Nanobody variants against the Mll2222 protein

The binder covers a broad surface of the Mll2222 protein from Hyphomicrobiales, made up of several strands and the helices and loops around them. Aromatic and aliphatic side chains lie there among glutamates and arginines. The binder is a nanobody (VHH), and its residues are numbered sequentially along the chain rather than by an antibody scheme. Nothing here has been assayed: all structures and effects on binding are a model's predictions.

Target sequence: MTINSSIRFRPAEPADAAAIRDIVRSAYGKWVPVIGREPLPMRADYGKAVAEHPFELAVADGRIVGMIETMLAGDHLWIENVCVAPQAQGKGIGRLLLERAEQKALEAGRAELRLLTNGAFEANVLLYKRHGYTINREEPFMGGMTVYMSKKLTR

Starting nanobody: EVQLVESGGGLVQPGGSLRLSCAASGFTISSYNMSWVRQAPGKGLEWIGRINYDGSIFYNPSLKSLVTISRDNSKNTLYLQMNSLRAEDTATYYCATGSPYGGMPSGMDYWGQGTTVTVSS

Predicted starting complex, target first:
Amino acid sequence: MTINSSIRFRPAEPADAAAIRDIVRSAYGKWVPVIGREPLPMRADYGKAVAEHPFELAVADGRIVGMIETMLAGDHLWIENVCVAPQAQGKGIGRLLLERAEQKALEAGRAELRLLTNGAFEANVLLYKRHGYTINREEPFMGGMTVYMSKKLTR
Amino acid sequence: EVQLVESGGGLVQPGGSLRLSCAASGFTISSYNMSWVRQAPGKGLEWIGRINYDGSIFYNPSLKSLVTISRDNSKNTLYLQMNSLRAEDTATYYCATGSPYGGMPSGMDYWGQGTTVTVSS
């Protein structure tokens, strides 16, 4: 059974706000004991965010299994967040979300994607590297490491 | 050792303008993505905008015509210019690393103490 045969992408709608919040809280909840509070994504008002920000949802068998949030800049597409629902992790959905982001960049006339991630999120860094992203800089912050990555697309 | 200190808040009349500052110490703000957020009494956090390490600036579409984000790297200071203020802009304003819309790549975030803006006739 291939995951690709059942995955569909669609823009988020206001009715999706609760599901998006749940996916984000599942993905970030592990950081609460590390920082002593809920990180910013867990505190956001997703009802407003969906109306104000482009979110793309990955849907498999009628269920939301992942999301990607991007922001368009003058010369690149910024990847703001990539989340895979816990029950869907390890099934290649993260790669599909990145491929969707690259498609969106090309549709918008951009040939570069940029992001940053926490260096301690080794699975995320590895996912990006395996998908052709390179590390451009690393900046220490509050005992951790912020890792900036980019990928140039060929047409 | 890391600090973010917001200032410039206060009482302002409707239609007025205000410039908020966020002085950072213990790190270089131009190396990171820096956001402005606000919280009105009894409401959730509302993202205002962000300036990224590469100089790209992103705004909440609902506020884009009312605010301008800038930074002065020589003073390690982030600014928020607000114009045409209304009563609904009454809130505590914070600068922060990261974004409330799921843009928390570091897995850690840091907030200033906030500065309160009251728009009242």

Each trial modifies the incumbent, the best design so far, and its changes carry forward only if they improve on it.

Trial 1. The predicted annotation for Y32W+Y53E is affinity-reducing. In the incumbent, CDR1 Tyr32 rests against target Glu139 and Phe141 and hydrogen-bonds to the Pro140 backbone, while CDR2 Tyr53 lies against target Trp78, Arg137 and Tyr148. The variant cannot be placed reliably, so its contacts are unknown. Either added bulk at 32 or the lost ring at 53 could be responsible.

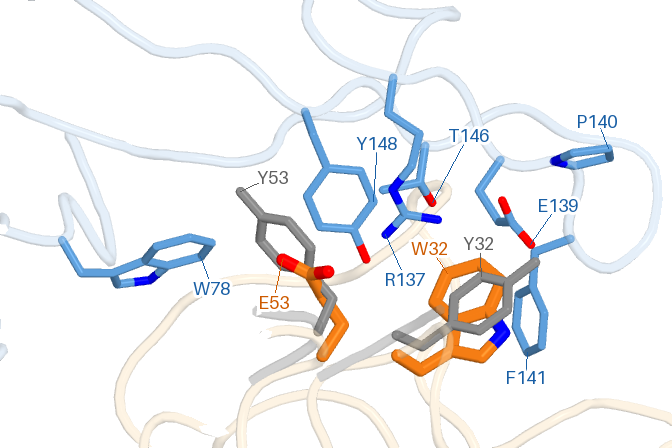
Y32W+Y53E near target Trp78, Glu139, Phe141 and Tyr148, with old side chains gray, new ones orange and target residues blue. Dashes in these pictures mark polar contacts in a single prediction; some don't hold up in repeat predictions, and the text doesn't count them.

Trial 2. Think of S106Y as roughly neutral for predicted binding. CDR3 Ser106 makes a backbone hydrogen bond to target Asn118. Tyrosine instead leans on target Asn118, Gly143 and Gly144 and bonds to the Gly143 backbone. The trade appears even, and serine stays.

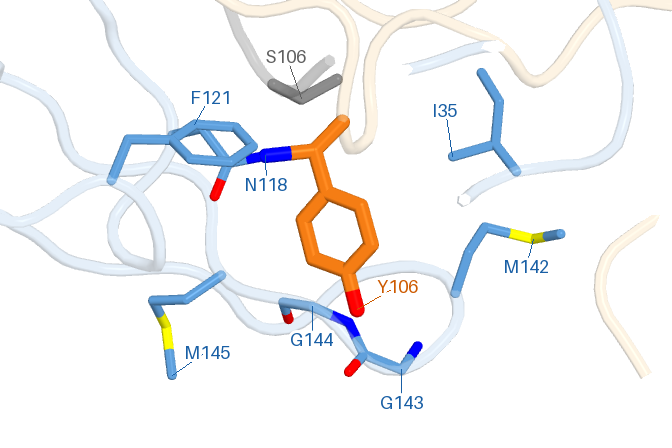
S106Y near target Asn118, Phe121, Gly143 and Gly144.

Trial 3. Relative to the incumbent, S31Y+S106F makes the nanobody a better predicted binder. CDR1 position 31 exchanges a hydrogen bond to target Arg137 for contact with Glu139, keeping its backbone bond to Tyr148. Binder Phe106 retains the backbone bond to target Asn118 and reaches Tyr28 and Trp31, helical residues whose rings suit a nonpolar aromatic partner. Nearby, binder Pro105 and Met108 gain contacts too. Both changes carry forward, though their contributions cannot be separated.

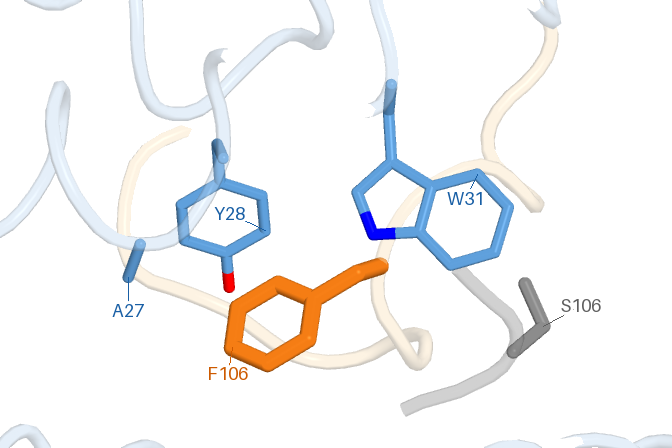
S106F near target Ala27, Tyr28 and Trp31, with the old binder laid onto the new pose.

Trial 4. With N52M, the binder's modelled hold on the target tightens. CDR2 Asn52 only grazes target Trp78, whereas methionine settles against both Trp78 and Met71. A longer, flexible, nonpolar side chain probably fits this hydrophobic patch better. Binder Arg50 also gains packing with target Glu80, and binder Tyr101 a backbone hydrogen bond to target Asn81. Met52 joins the incumbent.

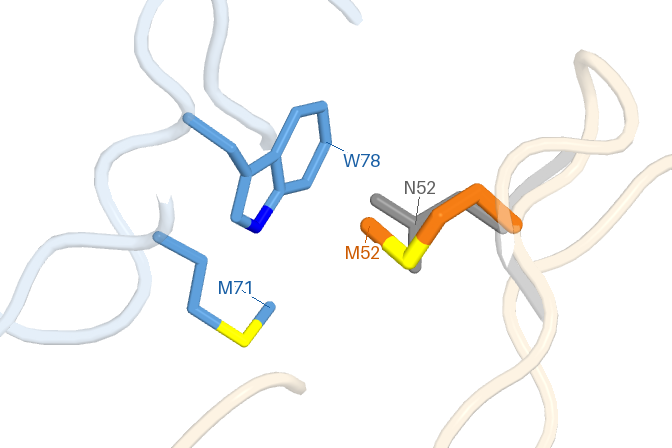
N52M beside target Met71 and Trp78.

Trial 5. If the binder undergoes P100F, the complex is expected to form far less readily. CDR3 Pro100 touches target Ala44 and makes a backbone hydrogen bond to Tyr46. Phenylalanine meets target Leu40 and Pro41 instead, and binder Arg50, Met52 and Met104 lose contacts. Proline may maintain a loop shape that the rest of the interface depends on.

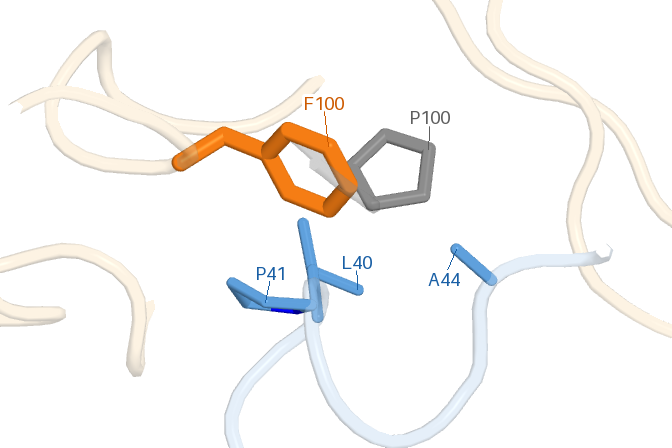
P100F near target Leu40, Pro41 and Ala44, with the old binder laid onto the new pose.

Trial 6. The computed annotation for P105N+F106E is affinity-reducing. CDR3 Pro105 lies along target Leu116, Thr117 and Asn118, of which asparagine keeps only Leu116. Binder Glu106 still touches target Trp31 and Phe121, as phenylalanine does, but the backbone bond to Asn118 is gone. A charge between aromatic rings is plausibly costly, although either change could account for the loss.

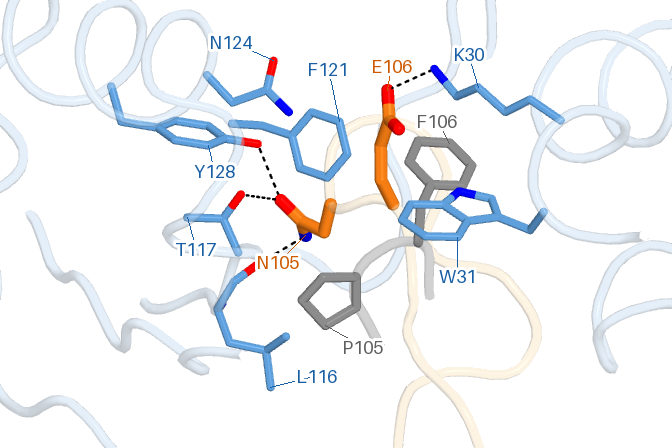
P105N+F106E near target Trp31, Leu116, Thr117 and Phe121.

Trial 7. Think of Y31Q as an essentially neutral change in the model. Glutamine preserves the contact with target Glu139 and the backbone hydrogen bond to Tyr148, and adds a backbone bond to Arg137. This CDR1 position seems not to need a ring. The incumbent keeps Tyr31.

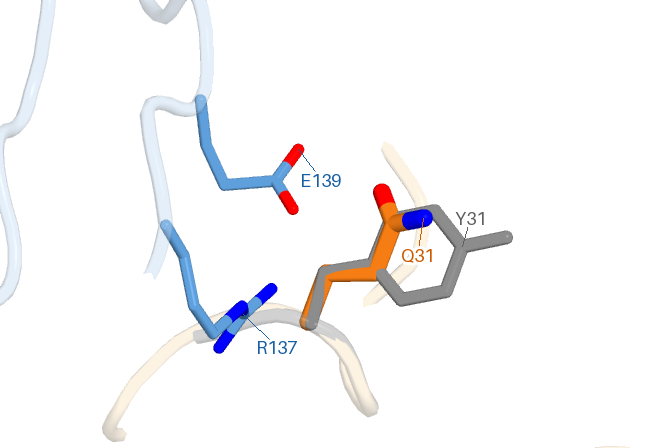
Y31Q beside target Arg137 and Glu139.

Trial 8. Compared with the incumbent, G102K+Y110F gives a poorer predicted binder. CDR3 Gly102 sits at the edge of contact with target Tyr28, Pro41, Glu80 and Asn81, and lysine finds no stable partner. Binder Phe110 keeps tyrosine's contact with target Met142 and adds Phe141, but CDR2 Arg50, Met52 and Tyr53 all lose packing. Lysine may not fit where glycine does, though this pair does not isolate it.

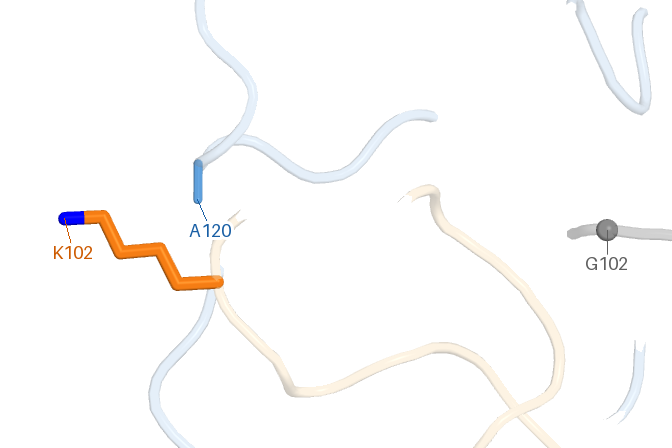
G102K with target Ala120, the old binder laid onto the new pose.

Trial 9. With Y32H, the predicted hold on the target tightens. CDR1 histidine stays against target Phe141 but gives up tyrosine's contact with Glu139 and its bond to the Pro140 backbone. Binder Tyr101 and Phe106 also lose interactions, so the contacts do not explain the gain. His32 carries forward.

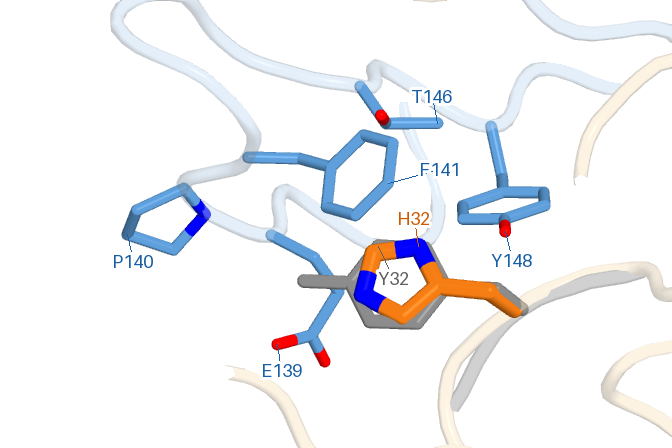
Y32H near target Glu139, Pro140 and Phe141.

Trial 10. If the binder takes on G102R+D109R, the complex is predicted to form far less readily. In the incumbent's CDR3, Gly102 skims target Pro41, Glu69, Glu80 and Asn81, while Asp109 touches target Leu40 and forms backbone-mediated hydrogen bonds with it and Arg37. No dependable placement emerges for the variant, so crowding at 102 and repulsion between position 109 and target Arg37 remain conjectures.

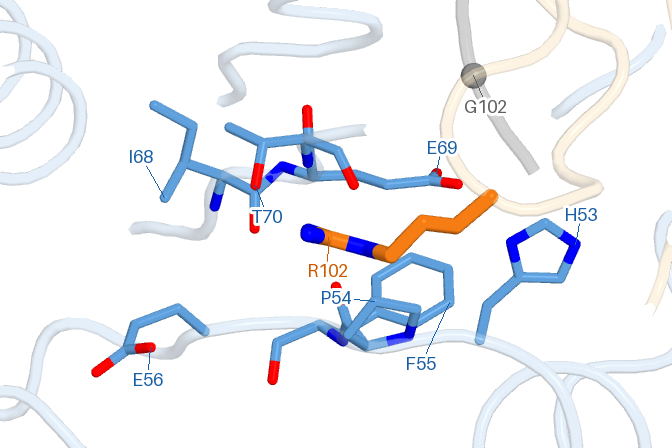
G102R near target His53, Phe55 and Glu69, with the variant laid onto the earlier design's pose.

Trial 11. The modelled annotation for S56D+P105A is affinity-enhancing. CDR2 Ser56 hardly reaches target His76, and aspartate lands near the like-charged Asp75. In CDR3, alanine meets target Leu116, Thr117 and Asn118 more lightly than proline does. Neither looks helpful locally, but binder Gly103 and Phe106 gain backbone hydrogen bonds to target Tyr28 and Asn118 respectively, while some other CDR3 contacts lapse. Removing proline may let the loop resettle. Both changes are kept, with the credit unresolved.

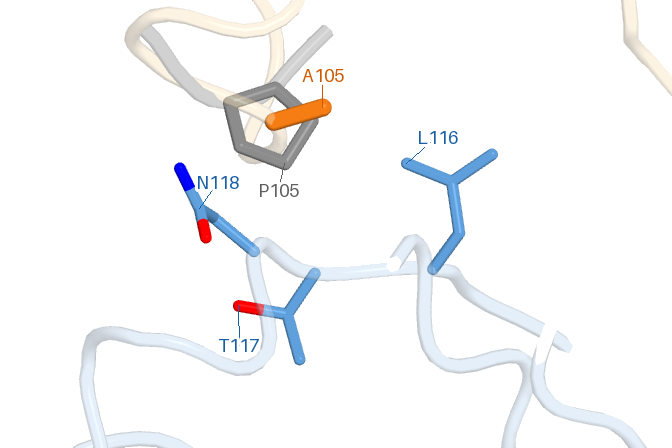
P105A beside target Leu116, Thr117 and Asn118.

Trial 12. Think of G102P+M104S as a large downgrade to predicted binding. CDR3 Met104 nestles among target Ile79, Asn81, Val82, Leu115 and Thr117, with backbone bonds to Thr117 and Asn118. Serine offers only a hydrogen bond to the target Leu116 backbone. Binder Pro102 gains contacts, including target Val24, Tyr28 and Phe55, but binder Arg50 and Ser99 lose packing with target Glu80. An emptied hydrophobic pocket and a constrained backbone are both plausible causes.

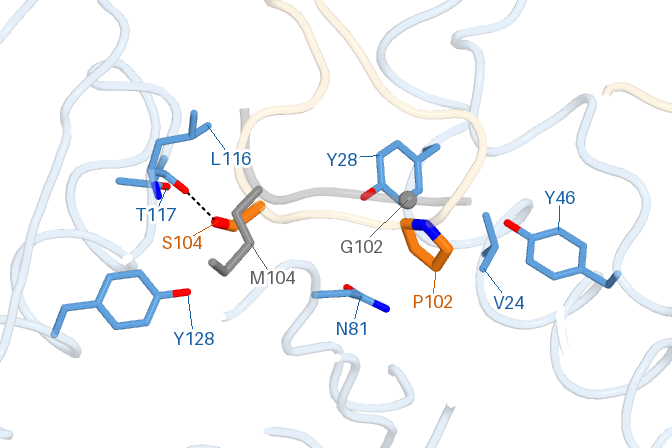
G102P+M104S near target Val24, Tyr28, Asn81, Leu116 and Thr117.

Trial 13. Relative to the incumbent, N33H makes the nanobody a much poorer binder in the model. CDR1 Asn33 merely brushes target Trp78, Leu116 and Tyr148. Histidine presses against Trp78 and Leu116, while binder Arg50, Met52 and Tyr53 lose packing with target Glu80, Met71 and Trp78 respectively. The ring seems to win its contacts by displacing CDR2.

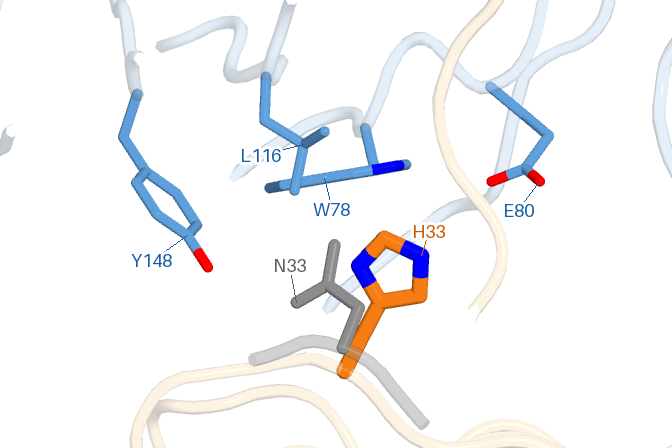
N33H near target Trp78, Glu80, Leu116 and Tyr148.

Trial 14. With F106N+M108A, the computed hold on the target loosens sharply. CDR3 Phe106 contacts target Ala27, Tyr28, Trp31 and Phe121. Asparagine keeps Phe121 and bonds to Thr117 but leaves the helix. Binder Met108 spans target Asn118, Phe141, Gly144 and Met145, whereas alanine reaches only Phe141 and Met142. Both changes remove nonpolar surface, which the new hydrogen bond apparently cannot replace.

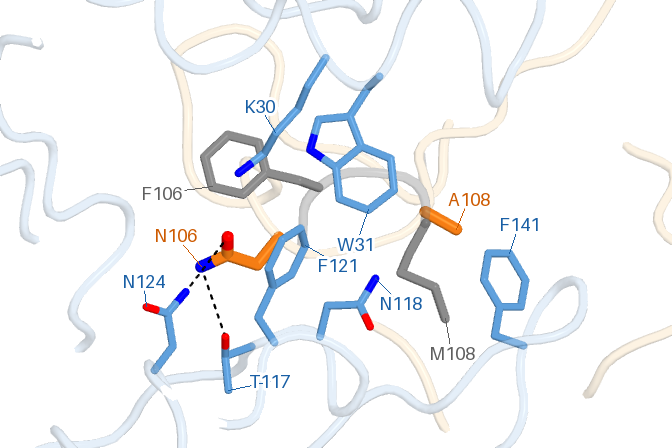
F106N+M108A near target Trp31, Thr117, Asn118, Phe121 and Phe141.

Trial 15. If the binder undergoes G102R alone, the complex is expected to form far less readily. Arginine lies against target Glu80, which glycine only grazes, but forms no salt bridge, and binder Ser99 loses its packing there. Despite the acidic surroundings, this CDR3 position probably needs glycine's small size or backbone freedom, consistent with the lysine and proline trials.

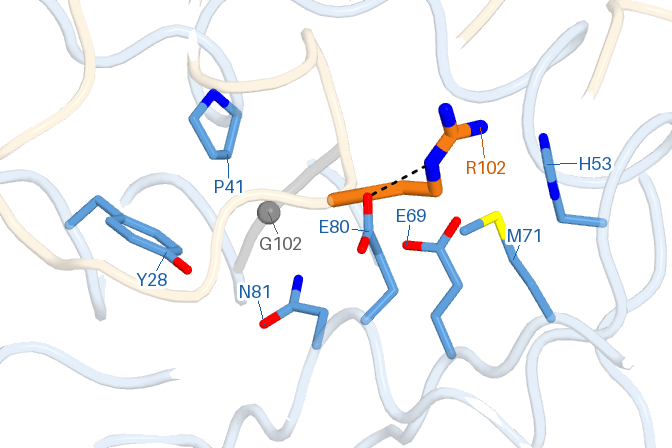
G102R near target Tyr28, Glu69, Glu80 and Asn81.

Trial 16. The predicted annotation for Y53L+F106Y is strongly affinity-reducing. CDR2 Leu53 keeps target Tyr148 but exchanges Trp78 for Arg137. CDR3 Tyr106 loses phenylalanine's helix contacts and backbone bond, and only skims target Leu116, Asn118 and Phe121. Tyrosine also misses the helix in trial 2, suggesting that its hydroxyl is poorly accommodated there, though Leu53 may share the blame.

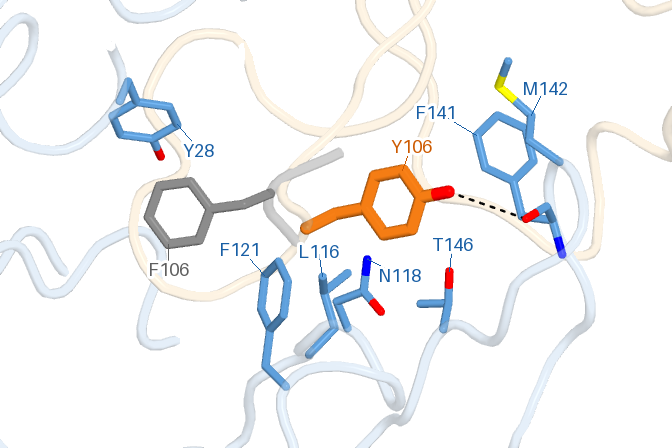
F106Y near target Tyr28, Leu116, Asn118 and Phe121.

Trial 17. Think of M104W as a downgrade to modelled binding. Tryptophan forfeits methionine's pocket contacts and its backbone bonds to target Thr117 and Asn118, making only glancing contact with Tyr28, Glu80 and Leu116. The rigid ring is probably too broad for a site that accepts a slender chain.

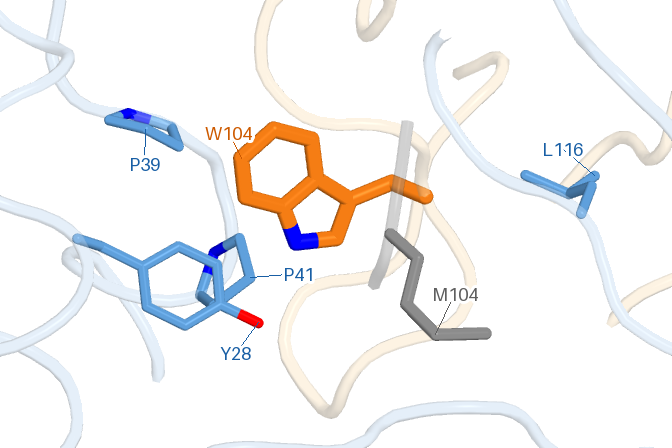
M104W near target Tyr28, Pro39, Pro41 and Leu116, with the old binder laid onto the new pose.

The best design is the incumbent from trial 11, carrying S31Y+Y32H+N52M+S56D+P105A+S106F. It is predicted to bind far better than the starting nanobody, and its interface is modelled with confidence.

Final nanobody: EVQLVESGGGLVQPGGSLRLSCAASGFTISYHNMSWVRQAPGKGLEWIGRIMYDGDIFYNPSLKSLVTISRDNSKNTLYLQMNSLRAEDTATYYCATGSPYGGMAFGMDYWGQGTTVTVSS

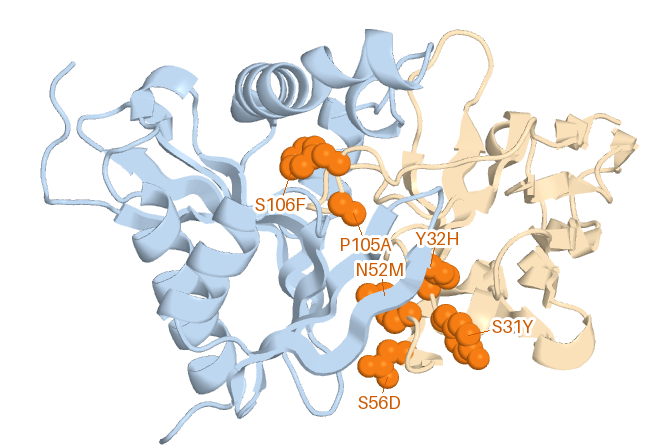
The final complex, with the target pale blue, the binder pale orange and side chains that differ from the start as orange spheres.

Against this target, the predictions favor a CDR3 with well-fitted nonpolar side chains. Methionine at 104 occupies the pocket by target Ile79, Val82 and Leu115, phenylalanine at 106 meets target Tyr28, Trp31 and Phe121, and methionine at 108 covers target Phe141 and Met145. Proline at 100 and glycine at 102 appear to support the loop's shape, while alanine at 105 is favored together with aspartate at 56.

In CDR2, the predictions favor methionine at 52 and tyrosine at 53 around target Trp78. In CDR1, they prefer histidine at 32 against target Phe141 and asparagine over histidine at 33, and accept tyrosine or glutamine at 31. The salt bridges from binder Arg50 and Asp54 to target Glu80 and Arg114 persist in the final model, as do framework contacts around target Leu40 and Glu52, but no trial changes those binder residues. The modelled losses argue against replacing binder Gly102, adding a bulky ring at 33, 100 or 104, and combinations that shrink 104 or 108, remove the ring at 53 or make 106 more polar.